The target was a HotDog ACOT-type domain-containing protein: MDAAKRAADSRVSLAIITDPGQANSFGTLHGGVMLRLADECGAVAALRHASGGRITTAAIDSMTFLGPVYVGERVELAAEITYVGRSSLEARIEIFAEPLDRAQRRMVALGYGLYVALDDEGHPRPVPPLLLETASDHRTALAAKARQAVRLARRAEAAATEESESESP

The starting antibody Fv (chains H: and L:, each numbered sequentially; target residues carry no prefix) was: VH: QVQLVQSGAEVKKPGASVKVSCKASGYNFLLAVINWVRQAPGQGLEWMGDIDPEDGLTQYDKKFQGRVTMTRDTSISTAYMELSRLRSDDTAVYYCAREIQRITITQGMDVWGQGTTVTVSS VL: DIQMTQSPSFLSASVGDRVTITCRASQGISNDLAWYQQKPEKAPKRLIYAASNLSSGVPSRFSGSGSGTEFTLTISSLQPEDFATYYCQQNYNWPFTFGQGTKLEIK

All structures and outcomes here were computed predictions, and no binding was measured.

The first round tried L:W94Y in CDR-L3, where the tryptophan lay against A135, H138 and R139 on a target helix. The replacement was predicted to weaken binding severely. No reliable pose emerged, but the smaller ring probably could not cover the same surface.

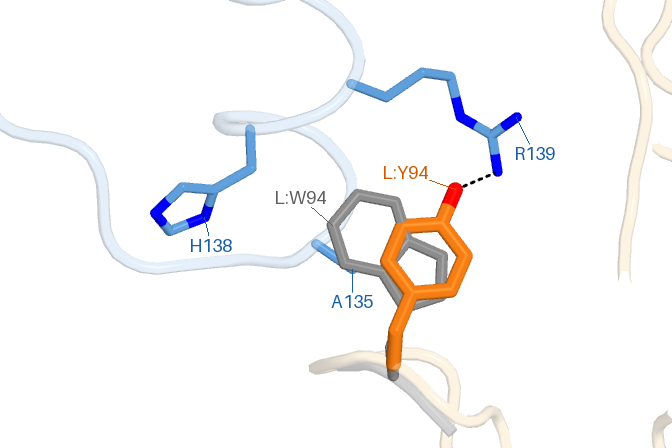
L:W94Y is shown with the old side chain in gray, the new one in orange and target residues A135, H138 and R139 in blue. These views use one predicted model apiece and draw its polar contacts as dashes; the text goes by what most predictions agree on, which may be fewer bonds.

In CDR-H3, H:Q101E changed a glutamine that grazed R92, E94, S136 and R139. This was a far poorer predicted binder, and its placement was uncertain. Despite the two arginines, a negative charge may have been unwelcome near E94.

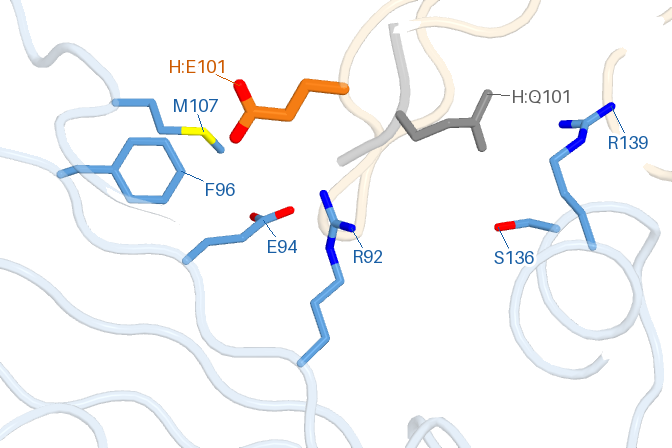
H:Q101E is overlaid on the earlier pose near R92, E94, S136 and R139.

H:I103N altered a CDR-H3 residue that nestled among R11, A78, A79, E80, R92 and E94 and made backbone hydrogen bonds to R11 and E94. The modelled interface deteriorated sharply, leaving no dependable pose. A polar amide presumably made a poor substitute for hydrocarbon against the target's strands.

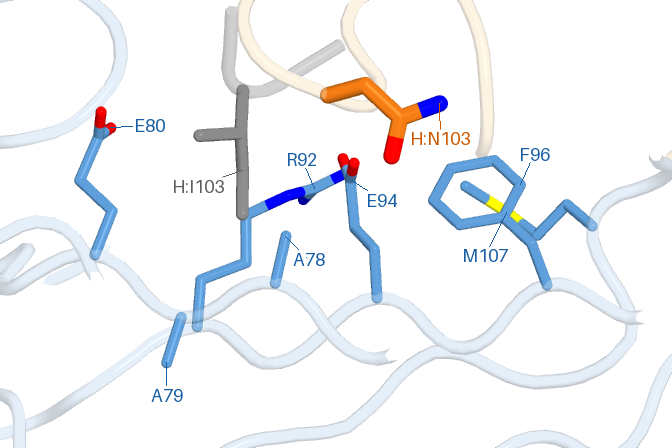
H:I103N is superimposed on the earlier pose beside A78, A79, E80, R92 and E94.

H:L57M replaced a CDR-H2 leucine resting on L142. It was predicted to be neutral and was not retained. Methionine only brushed L142, suggesting that close packing there mattered little.

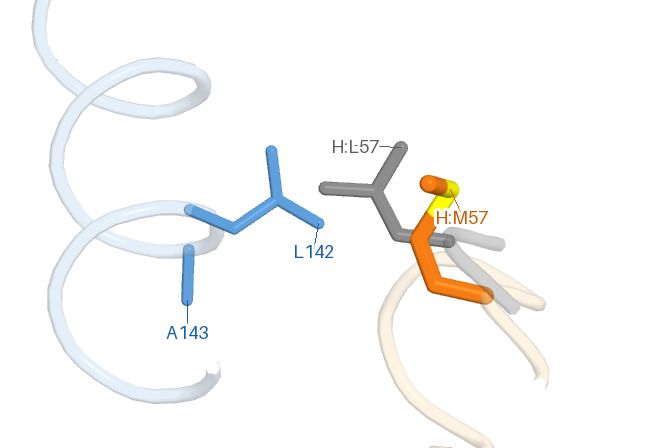
H:L57M appears beside L142 and A143.

H:E99G removed a CDR-H3 side chain in marginal contact with R139. It was predicted to impair binding. The pose was unresolved, but lost attraction to the arginine or a looser loop could have been responsible.

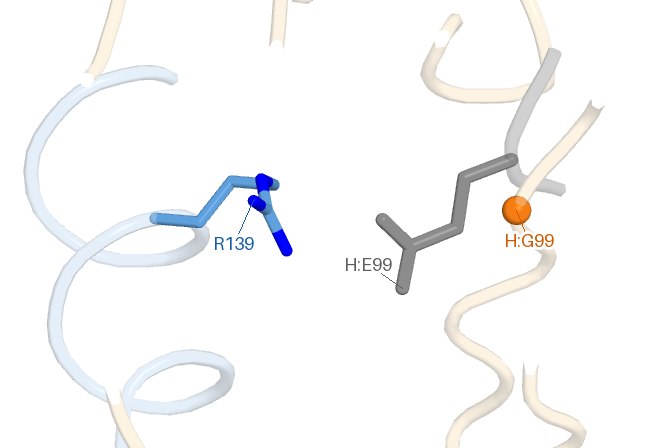
H:E99G is drawn with R139.

In CDR-H1, H:L31I exchanged the leucine lying against L110 for its isomer. The result was a much poorer predicted binder that could not be placed reliably. Branching closer to the backbone may have spoiled the fit despite similar hydrophobicity.

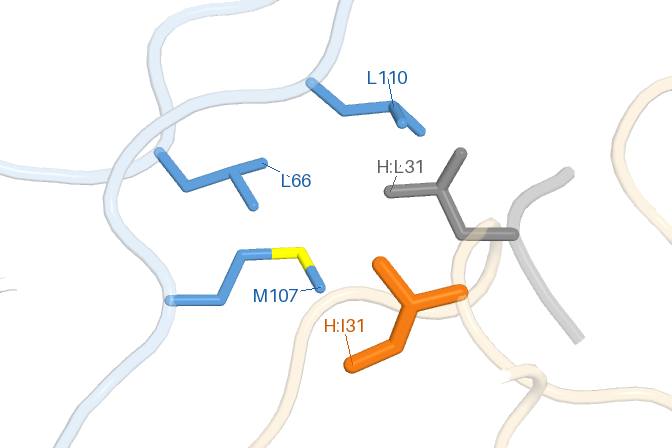
H:L31I is shown with L66, M107 and L110.

H:T104G removed a CDR-H3 side chain that skimmed R11. The modelled interface improved greatly, and this variant became the current lead. Glycine still only skimmed R11, but H:Q101 gained a backbone hydrogen bond to R92 and L:N93 bonded to the backbone of A135, although H:R102 approached the like-charged R92. Glycine's conformational freedom probably let the loop settle better.

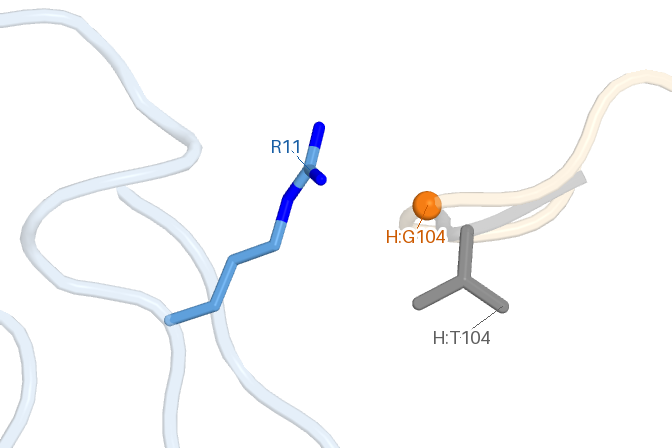
H:T104G appears with R11.

H:R102L changed that CDR-H3 arginine, which lay across F96 and M107 as well as near R92. The replacement was predicted to be strongly deleterious. No trustworthy pose remained; perhaps the arginine's reach and its ability to pair with an aromatic ring had outweighed any repulsion.

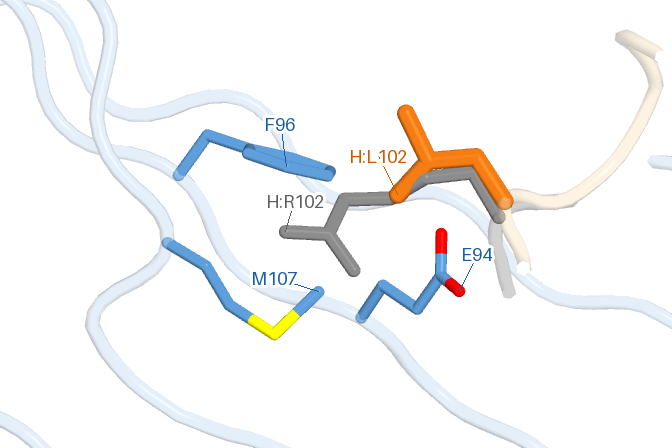
H:R102L is drawn beside E94, F96 and M107.

In CDR-H2, H:D50T replaced an aspartate that formed a salt bridge with R139. Predicted binding was essentially unchanged, so the current lead kept its aspartate. Threonine hydrogen-bonded to R139, H:L31 reached L66, and H:Q101 traded its backbone bond to R92 for contact with R139. These gains may have offset the lost charge pairing.

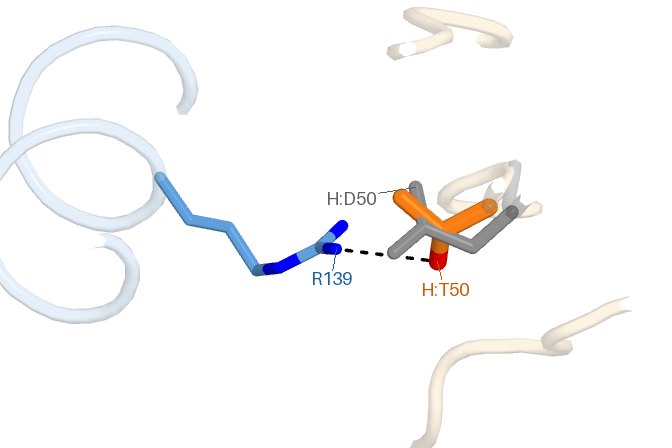
H:D50T is shown with R139.

H:I103Y revisited the isoleucine seated among R11, A78, A79, E80, R92 and E94. It was predicted to impair binding severely, and the complex was left poorly defined. Tyrosine was probably too bulky; together with the asparagine result, this suggested a site selective for both size and nonpolar character.

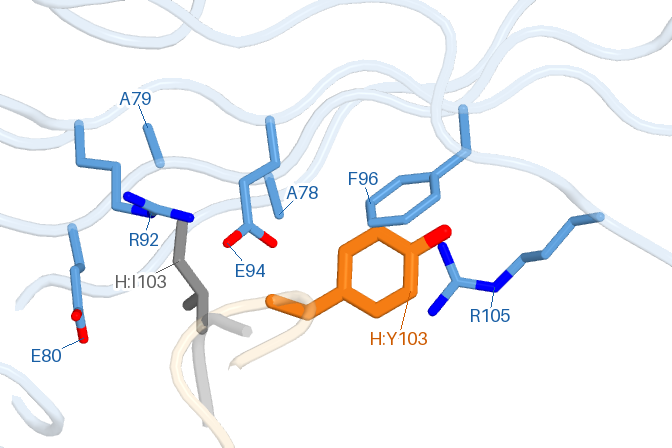
H:I103Y is overlaid on the earlier pose near A78, A79, E80, R92 and E94.

H:E54D shortened a CDR-H2 side chain that was salt-bridged to R147. The change was predicted to be neutral and was set aside. Aspartate made no consistent target contact, while H:L31 met L66 and H:R102 drew away from R92. The bridge was apparently either dispensable or compensated for.

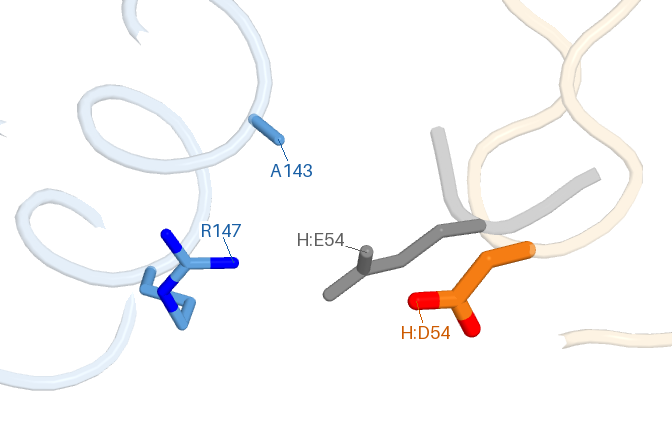
H:E54D appears with A143 and R147.

H:Q101D replaced the glutamine that now made a backbone hydrogen bond to R92. The modelled interface deteriorated greatly. Aspartate bonded to S136, but H:R102 lost M107 and exchanged its proximity to R92 for proximity to another arginine, R105. Both acids had fared badly here, hinting that negative charge disturbed the loop's seating.

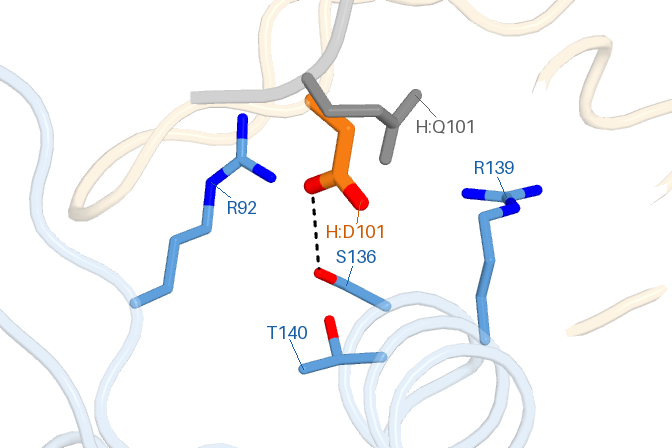
H:Q101D is drawn with R92, S136, R139 and T140.

In CDR-H1, H:V33Y enlarged a residue in contact with R139. This was a better predicted binder, and the replacement joined H:T104G in the current lead. Tyrosine stayed against R139, H:E99 formed a salt bridge with that arginine, H:Q101 leaned on R92 and H:L31 reached L66. The broad ring may have held R139 in position for its acidic partners.

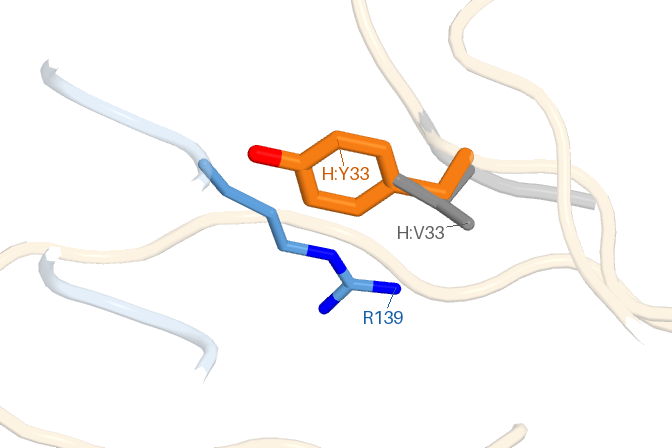
H:V33Y is shown beside R139.

H:D50N turned the aspartate paired with R139 into an amide. It was predicted to weaken binding greatly. Asparagine found no stable target contact, H:L31 lost L66, and L:N93 lost a hydrogen bond to the backbone of E133. Since uncharged threonine had been tolerated, keeping a polar link to R139 may have mattered more than charge, though threonine was tested before H:Y33 was present.

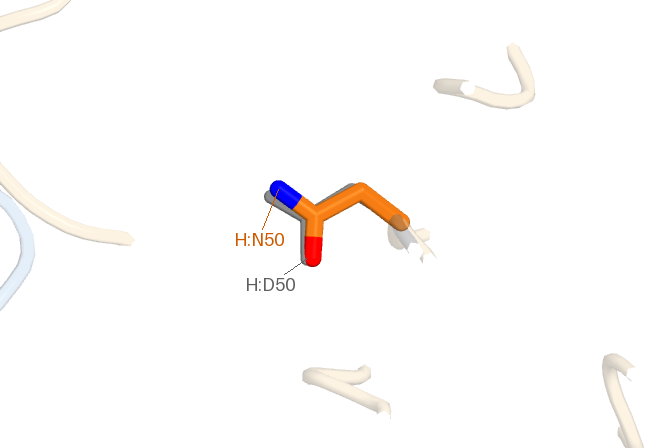
H:D50N is shown with the old binder overlaid on the new pose and no target residue near enough to draw.

H:Y33E put an acid in place of the ring lying on R139. This was predicted to be deleterious. Glutamate kept the contact and added a salt bridge, but H:E99 lost its own bridge, H:Q101 stopped leaning on R92 and L:N93 lost its bond to E133. The new acid seemed to displace an existing partner of R139.

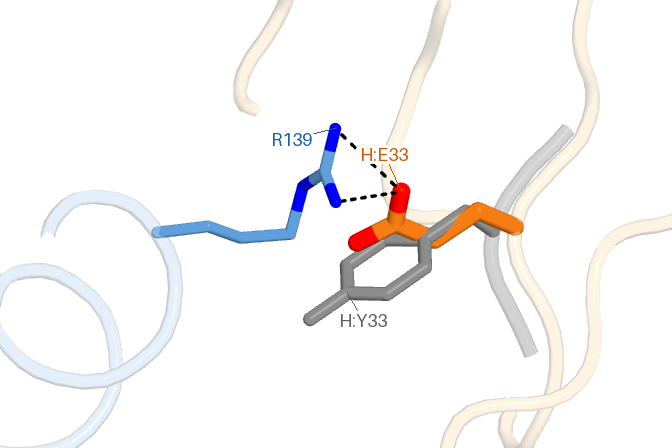
H:Y33E appears with R139.

In CDR-H2, H:D52Y replaced an aspartate that scarcely reached A143. It was predicted to strengthen binding and was added to the current lead. Tyrosine settled against A143 and H:Q101 hydrogen-bonded to T140, although H:L31 parted from L66 and L:N93 from E133. The ring probably covered helix surface left accessible by the small alanine.

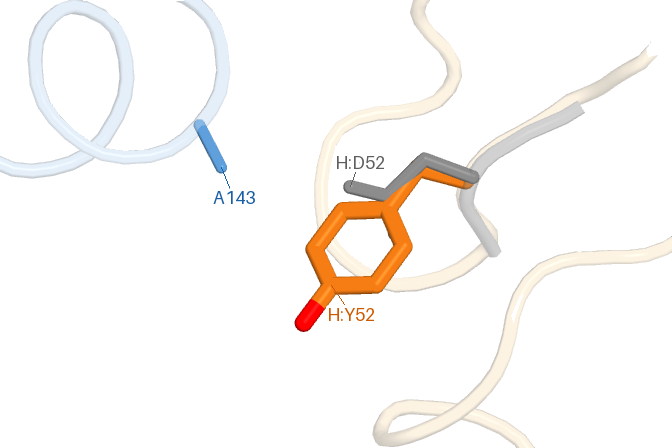
H:D52Y is drawn beside A143.

H:Y33F removed the hydroxyl from the tyrosine against R139. The variant was a poorer predicted binder and was not kept. Phenylalanine still lay on R139, so the contacts did not explain the apparent value of the hydroxyl.

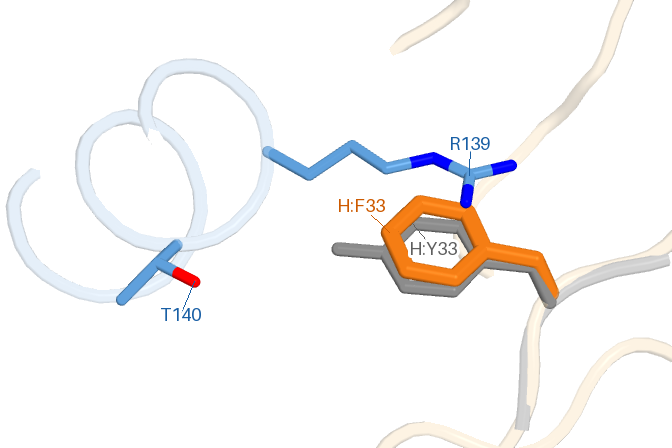
H:Y33F is shown with R139 and T140.

The best design overall, a far better predicted binder than the start and one with a confidently modelled interface, was H:V33Y+H:D52Y+H:T104G: VH: QVQLVQSGAEVKKPGASVKVSCKASGYNFLLAYINWVRQAPGQGLEWMGDIYPEDGLTQYDKKFQGRVTMTRDTSISTAYMELSRLRSDDTAVYYCAREIQRIGITQGMDVWGQGTTVTVSS VL: DIQMTQSPSFLSASVGDRVTITCRASQGISNDLAWYQQKPEKAPKRLIYAASNLSSGVPSRFSGSGSGTEFTLTISSLQPEDFATYYCQQNYNWPFTFGQGTKLEIK

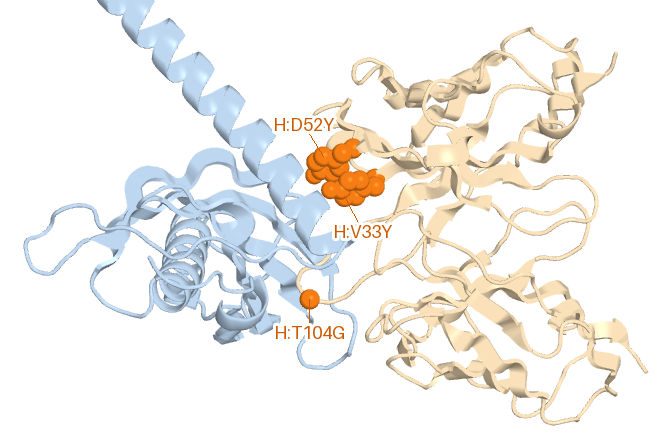
The final complex is shown with the target in pale blue, the binder in pale orange and the side chains that differ from the start as orange spheres.

On the target's helical surface, the predictions favored surrounding R139 with aromatic and acidic side chains. H:Y33, L:W94 and L:F96 supplied the rings, while H:D50 and H:E99 supplied salt bridges. Tyrosine was the best residue tried at H:33, and another tyrosine at H:52 extended coverage to A143. L:Y92 and L:N93 hydrogen-bonded to the backbone of A135, although they, like L:F96, were never varied.

Against the strands, the predictions favored a CDR-H3 with uncharged glutamine at H:101, arginine at H:102, compact nonpolar isoleucine at H:103 and glycine at H:104, supported by leucine at H:31 in CDR-H1. H:54 and H:57 tolerated conservative replacements without gain. The predictions argued against acids at H:33 or H:101, an amide or bulky ring at H:103, a smaller ring at L:94, isoleucine at H:31, leucine at H:102, and side chains at H:50 or H:99 unable to engage R139.